# Designing a minibinder for a putative zinc protease

The target is the putative ATP-dependent zinc protease domain-containing protein from Gammaproteobacteria bacterium SG8_31.

Target sequence: MTLLAGSAASAGSDVGNKQIFGWVEATLVSSERIKMKAKLDTGAKTSSLHALNIERFKRDGQRMVRFDIEDPEDGRRVTLERPLVRSVRIKESEENASSRRPVVELWICIGDIGRNLEVNLVDRSRFIYPLLIGRSAMEGLILVDSDETFTQSPTCGVPGAPT

Starting binder: GEPIEVEDNNPAVEDLLIAAYAAEAKYREKFGGDEEKTKAGTAKFPVDAIVENNKKKPFSEVQIMDIAKEFGINPKEFLNTVKKELGLPQ

Backbone model:
């Protein structure tokens, strides 16, 4: 039981507009609605997606990325092509940075929240959760319940896929 | 500390990577899917491209090693090869 003395400084605790999700949730990715487990990762600022066969190419003067994503439960695999938003590294120290990863925009549905999110692409076949949703994607919308998982099925009706 | 995302954009590097992926596809077709031969051919192409472009806009050692990592080539061996072709000390 917590009593607050009416401080406006607790605006970060305003839960009226935010939805509560578990720290792992089912999602849909892209207009193909590929099912993926997502870790809602408060330890990361940016989002990351497991992809295979990542390659860079150019189309009509625009830098592009081609990659595969897969539903791990039924093995359904799709090849997607998206504009390159930017290239990034994940830096853990001044001298220890990852190889370069392309960033793309993808439609992602969690609960009833469907949005185009920026994700960096990397081969993470050794990891349990193919999608990591970072803090920037959760700001203003999502609170993470560390005691729960799979609290909601994705219910977005119309995907907002980039073309 | 907390892992952070850092931008690493360089148009010349991005275009070189695009060319290297196109070369890899060509070598894979040429060598019937032989991964060792494909990787050997792909490694030679970026060396030639780096040497040609180094006169105008030199690549850093980190960038050269990054290109090697993209294609599963030993980064230090690749860097030494590029240095040798450029006439630089090991």
């Amino acid at each position: 039981m917590t009593l607050l003395a009416g401080s406006a400084a607790s605006a970060g605790s305003d839960v009226g507009n935010k939805q509560i999700f578990g720290w792992v949730e089912a999602t849909l990715v892209s207009s193909e609605r590929i099912k993926m487990k997502a870790k809602l990762d408060t330890g990361a600022k940016t989002s990351s997606l497991h992809a295979l066969n990542i390659e860079r190419f150019k189309r009509d003067g625009q830098r592009m990325v081609r990659f595969d994503i897969e539903d791990p439960e039924d093995g359904r695999r799709v090849t997607l092509e998206r504009p390159l938003v930017r290239s990034v590294r994940i830096k853990e120290s001044e001298e220890n940075a990852s190889s370069r990863r392309p960033v793309v925009e993808l439609w992602i549905c969690i609960g009833d929240i469907g949005r185009n999110l920026e994700v960096n692409l990397v081969d993470r076949s050794r990891f349990i959760y193919p999608l990591l949703i970072g803090r920037s994607a959760m700001e203003g919308l999502i609170l993470v319940d560390s005691d729960e998982t799979f609290t909601q099925s994705p219910t977005c009706g119309v995907p907002g896929a980039p073309t | 500390g907390e892992p952070i995302e850092v931008e690493d954009n360089n148009p010349a590097v991005e275009d070189l990577l695009i060319a290297a992926y196109a070369a890899e596809a060509k070598y894979r077709e040429k060598f019937g899917g032989d991964e060792e031969k494909t990787k050997a051919g792909t490694a030679k192409f970026p060396v030639d491209a780096i040497v040609e472009n180094n006169k105008k806009k030199p690549f850093s050692e980190v960038q050269i090693m990054d290109i090697a990592k993209e294609f599963g080539i030993n980064p230090k061996e690749f860097l030494n090869t590029v240095k040798k072709e450029l006439g630089l000390p090991q």

All structures and changes in binding here are computed, not measured.

## The binder's N-terminal segment and first helix

Round 1 tries D8→W. This loop aspartate forms salt bridges with the target's R89 and R100 and a backbone hydrogen bond with its S87. Introducing D8→W is predicted to lower binding sharply. No reliable complex emerges, probably because a bulky, neutral indole cannot replace a small carboxylate between arginines.

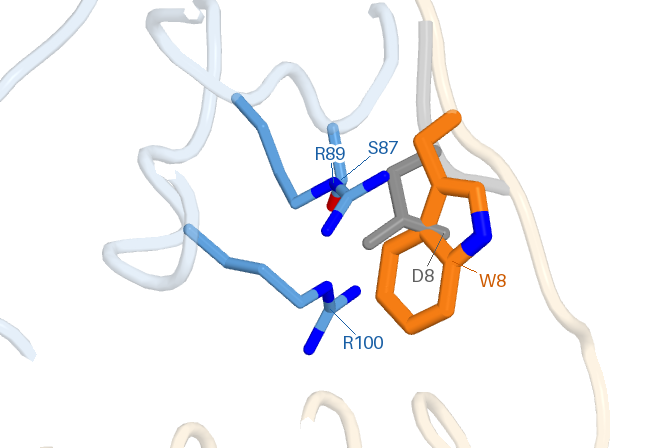
D8→W near target S87, R89 and R100, with the old side chain gray, the new one orange and target residues blue. These views use one predicted model apiece and draw its polar contacts as dashes; the description keeps to bonds found in a majority of the models.

Round 2 pairs E2→K with Y21→I. Loop residue E2 forms a salt bridge with target R135, while Y21, on the first helix, rests against target E55 and R56. For this variant, the computed result is a large loss against the starting design. It finds no convincing pose, and either charge repulsion or the missing ring could be responsible.

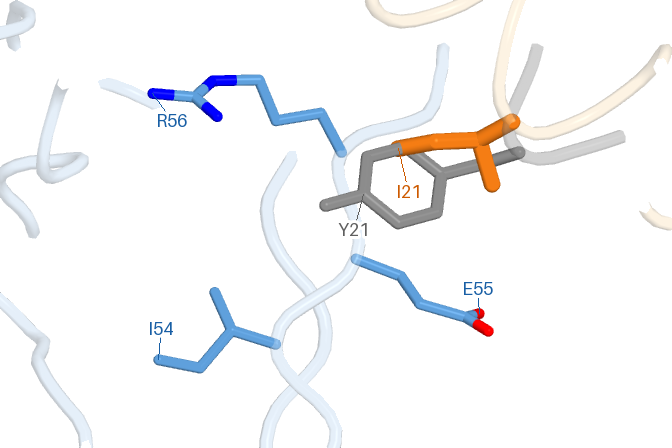
Y21→I beside target I54, E55 and R56.

Round 3 combines E2→D, shortening the partner of target R135, with V13→R, at a first-helix position touching target R100. With both, the binder is expected to bind much less tightly. Its placement is uncertain: aspartate may fall short of its partner, or the new arginine may repel R100.

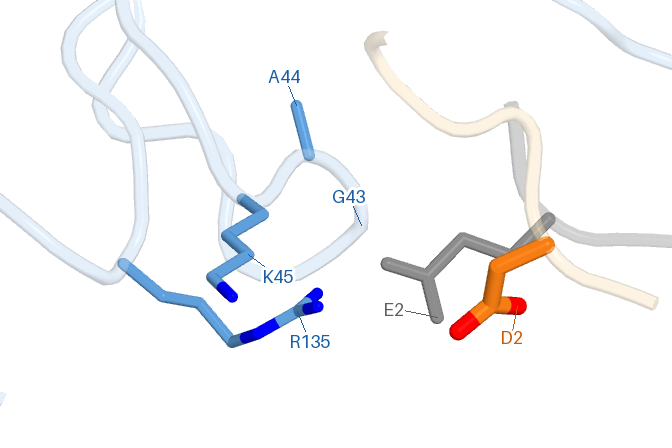
E2→D beside target G43, A44, K45 and R135.

Round 4 makes D15→M and L17→F in the first helix. D15 pairs with the target's K58 and R63, and L17 leans on its R56. The predicted effect is strongly unfavorable, and no dependable pose results. Losing the salt bridges is a plausible cause, though the larger ring may also fit poorly.

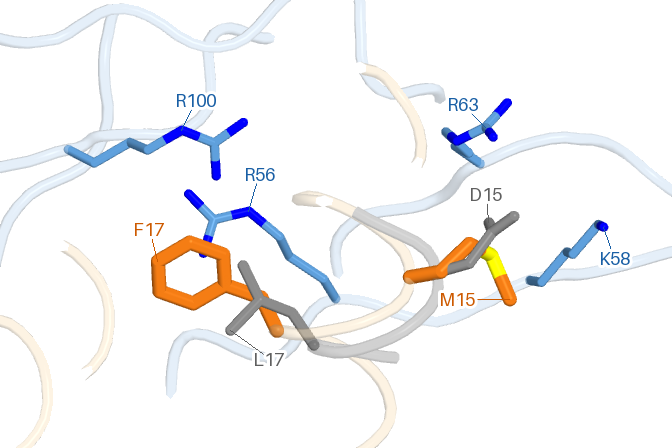
L17→F and D15→M among target R56, K58, R63 and R100.

Round 5 tries E5→A and Y21→F. Strand residue E5 hydrogen-bonds to the target's T46, pairs with its R86 and lies against its V88 and I90; Y21 touches target E55 and R56. If these go ahead, the starting design is predicted to remain the better binder. A5 keeps only the V88 contact while F21 retains the ring's packing, which suggests, without proving, that losing the glutamate is the problem.

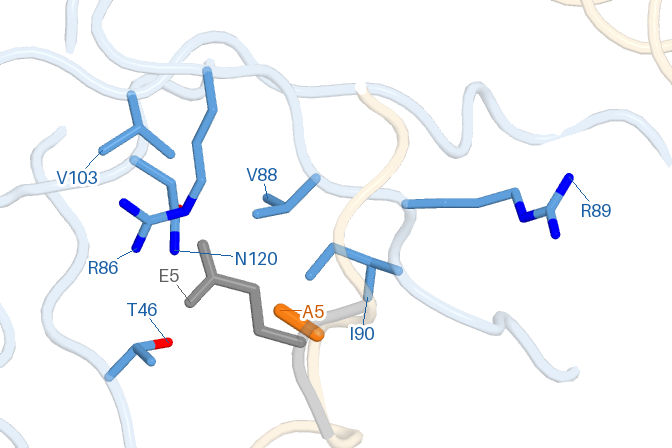
E5→A with target residues including T46, R86, V88 and I90.

Round 6 brings E7→D, E24→R and G41→A. Strand residue E7 touches target R86, while E24 and G41, in the first and second helices, make no lasting target contact. When it comes to this trio, predicted binding gets better, making it the current lead. D7 now forms a salt bridge with target R86, and R24 with target E55. A41 still has no steady contact but may stabilize its helix. Better charge pairing seems likely to help, though the contributions cannot be separated.

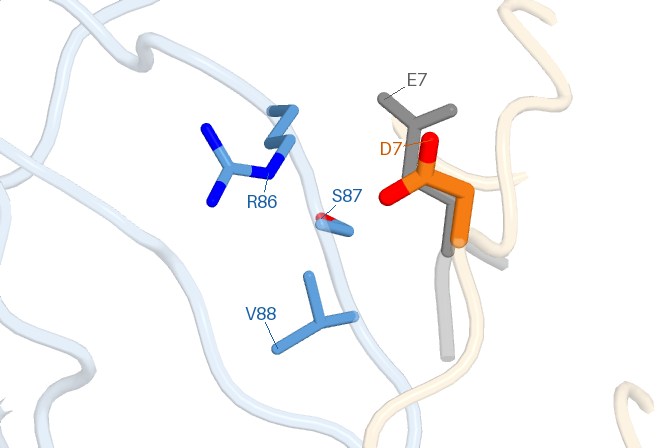
E7→D beside target R86, S87 and V88.

## The helical face around target R56

Round 7 makes E2→I, P3→I and I18→A. E2 contacts target G43 and R135, P3 only grazes the target, and first-helix I18 nestles against target R56, F57, K58 and R63. Introducing these is predicted to lower binding relative to the current lead. I3 gains a backbone hydrogen bond to target G43, but I2 loses the salt bridge and A18 reaches only F57. Those losses probably outweigh the gain.

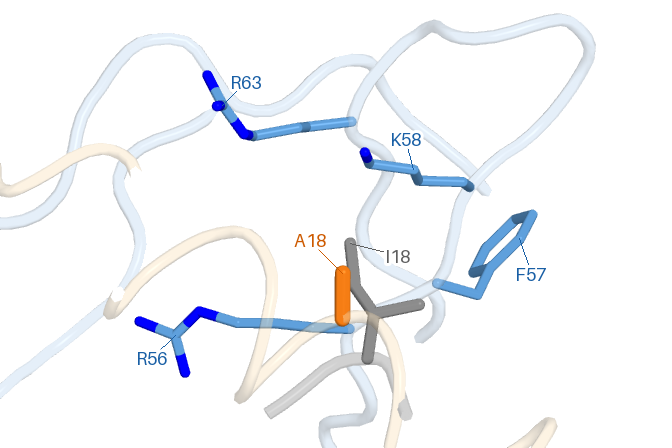
I18→A facing target R56, F57, K58 and R63.

Round 8 tries I18→W alone, enlarging the side chain in that same patch. The computed result for this variant is a loss relative to the current lead. W18 keeps the old neighbors and adds target L84, but the binder's D7 loses its salt bridge to R86, and D8 its backbone bond to S87. The big ring may shift the binder enough to strain the strand's fit.

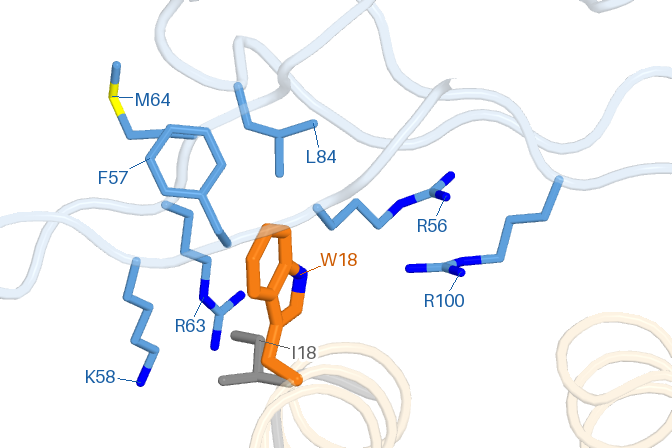
I18→W near target R56, F57, K58, R63 and L84, with the old binder laid onto the new pose.

Round 9 tests Y21→F alone. In the current lead, Y21 lies against the target's E55 and R56 and hydrogen-bonds to its I54 backbone. With Y21→F, the modelled binder appears to bind more tightly, so the mutation is carried forward. The ring keeps its packing, binder E70 gains a salt bridge to target R100, and binder R24 loses its bridge to E55. The hydroxyl seems dispensable, though the contacts do not clearly explain the gain.

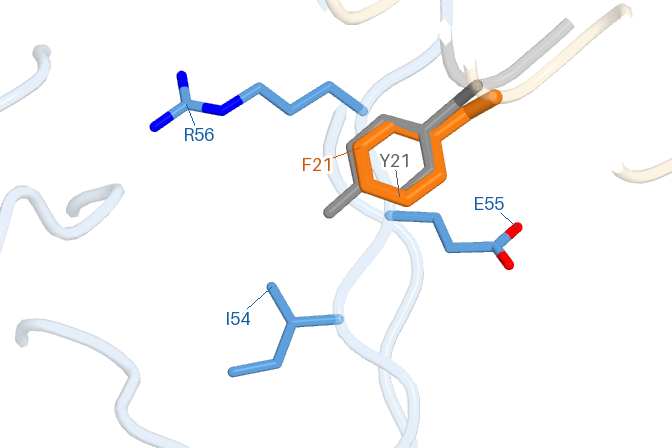
Y21→F beside target I54, E55 and R56.

Round 10 makes D66→Y and E70→Y in the third helix. D66 pairs with target R89, and E70 with target R56 and R100. The predicted effect on binding is strongly unfavorable. Y66 touches target S99 and R100 and hydrogen-bonds to the latter's backbone, Y70 finds no stable partner, and binder D8 loses its bridge to R89. Tyrosines apparently substitute poorly for acids on this basic surface.

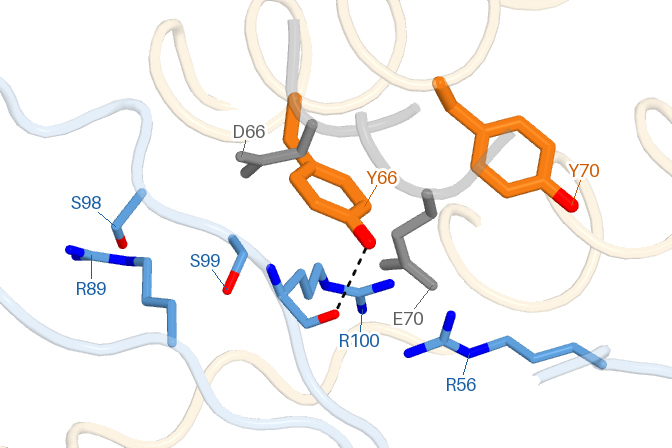
D66→Y and E70→Y near target R56, R89, S99 and R100.

Round 11 tries F21→L, replacing the ring that lies on target E55 and R56. If it goes ahead, the current lead is expected to be much the better binder. No trustworthy pose remains. Hydrophobicity alone seems insufficient here, perhaps because a flat ring covers these long side chains better than branched leucine does.

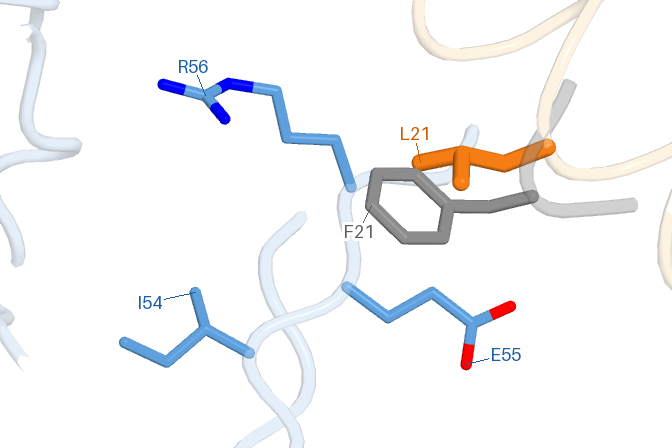
F21→L beside target I54, E55 and R56.

Round 12 combines E14→N, F21→L and R28→K along the first helix. E14 bridges to the target's R56 and R100, touches its R63 and hydrogen-bonds to its S87. F21 lies on target E55 and R56, and R28 pairs with that same E55. For this set, predicted binding gets far worse, with no credible pose. F21→L does as much alone, so little can be inferred about the other two.

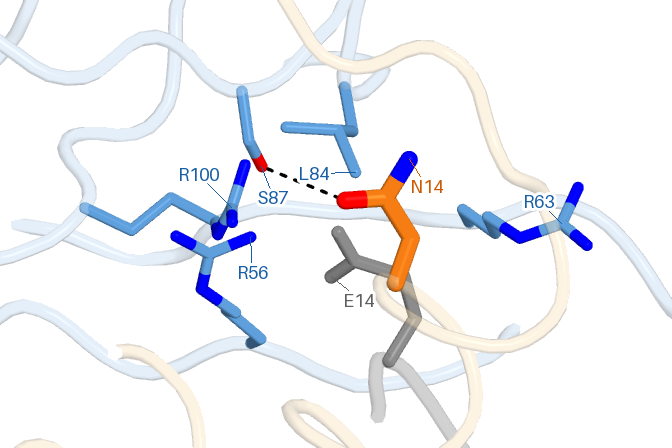
E14→N among target R56, R63, L84, S87 and R100.

Round 13 tries only E14→Q, neutralizing the partner of target R56 and R100 while preserving its shape. Introducing it is predicted to lower binding greatly. Q14 hydrogen-bonds to target R63 and S87, but the salt bridges disappear. Because the two side chains are so similar in size, the charge itself is probably what matters.

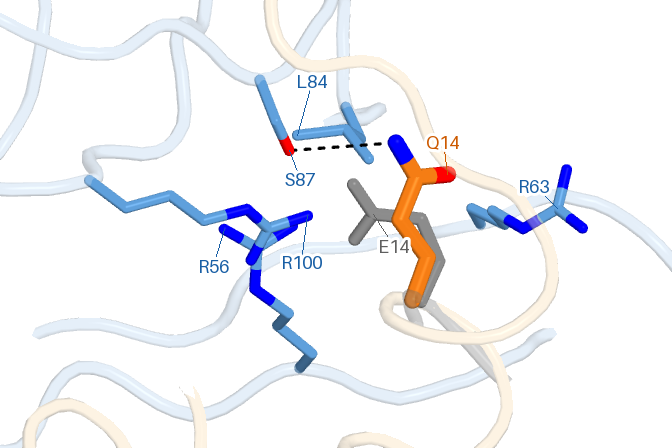
E14→Q among target R56, R63, L84, S87 and R100.

## The strand pairing and the neighboring helices

Round 14 makes V6→H and P46→L. V6 shares a backbone hydrogen bond with target R89, while second-helix P46 has no persistent target contact. The computed result is a gain over the current lead, and both mutations stay. H6 keeps the backbone bond and L46 adds no steady contact. Elsewhere, binder R24 regains target E55 and E14 touches target L84, while E70 loses its bridge to R100. Replacing proline may favor the helix, but the contacts leave the cause open.

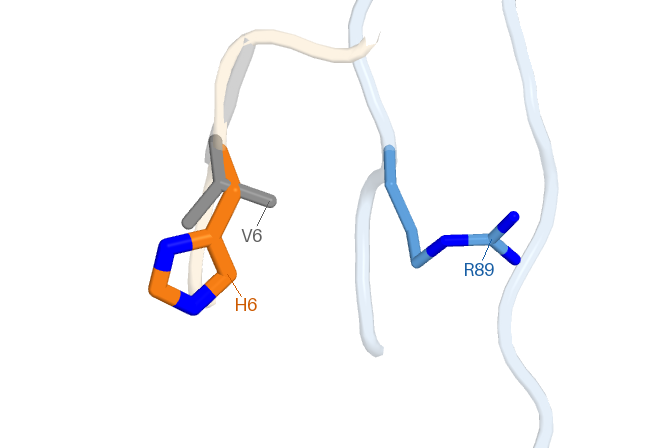
V6→H beside target R89.

Round 15 tries I4→A, V13→F and L17→R. I4 pairs its backbone with target K91, V13 brushes target R100, and L17 rests on target R56. With these, the binder is predicted to bind far less tightly. F13 settles against R100, but A4 loses the backbone bond and R17 puts positive charge near both target arginines. Repulsion and a loosened strand may each contribute.

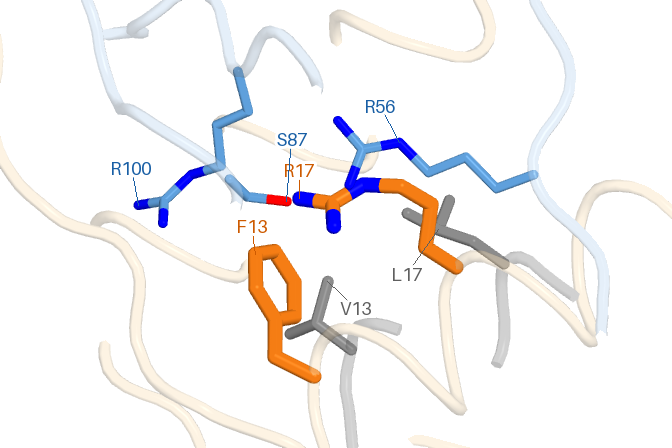
L17→R and V13→F near target R56, S87 and R100.

Round 16 restores two starting residues through F21→Y and R24→E. F21 lies on target E55 and R56, and R24 forms a salt bridge with that E55. The predicted effect is unfavorable, so the current lead stands. Y21 packs similarly, but E24 has no steady partner and may be repelled by E55. Round 9 suggests that the tyrosine could share the blame.

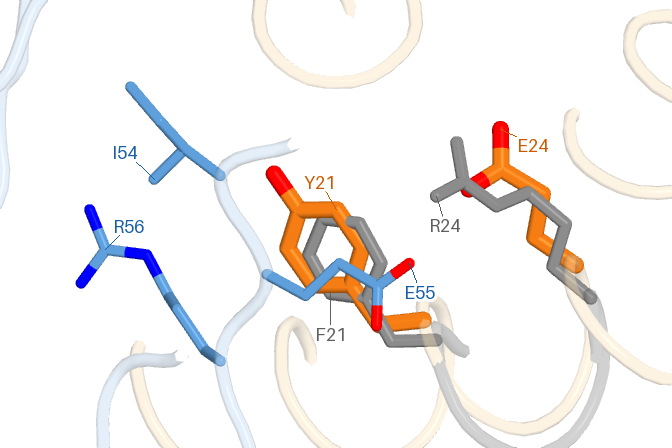
F21→Y and R24→E beside target I54, E55 and R56.

## The whole interface

The best design carries V6→H, E7→D, Y21→F, E24→R, G41→A and P46→L, and is predicted to bind far better than the start.

Final binder: GEPIEHDDNNPAVEDLLIAAFAARAKYREKFGGDEEKTKAATAKFLVDAIVENNKKKPFSEVQIMDIAKEFGINPKEFLNTVKKELGLPQ

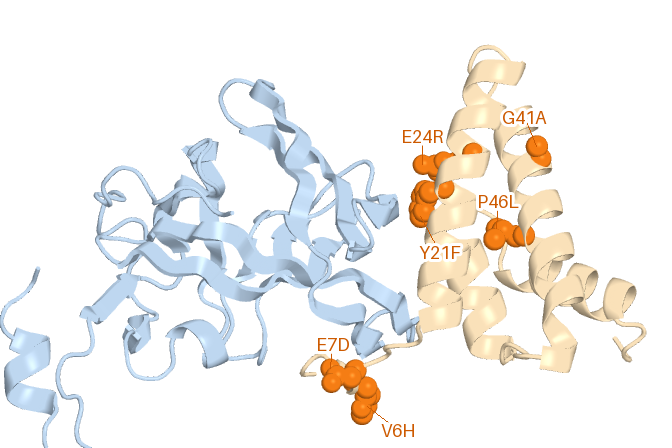
The final complex, with the target pale blue, the binder pale orange and side chains that differ from the start as orange spheres.

The predictions favor an acidic binder face against the target's R56, K58, R63, R86, R89 and R100. Single mutations make the clearest case for binder D8 and E14. Support for acids at binder positions 2, 5, 7, 15, 66 and 70 comes only from contacts and combined mutations, as does support for R24 opposite target E55. The backbones of binder residues 4, 6 and 8 pair with the target's strand at K91, R89 and S87.

On the first helix, the predictions favor a medium-sized hydrophobe such as isoleucine at 18 and an aromatic ring, preferably phenylalanine, at 21. They argue against tryptophan at 8 or 18, leucine at 21, neutralizing the interface acids and, less certainly, adding positive charge at 2, 13 or 17, next to the target's arginines.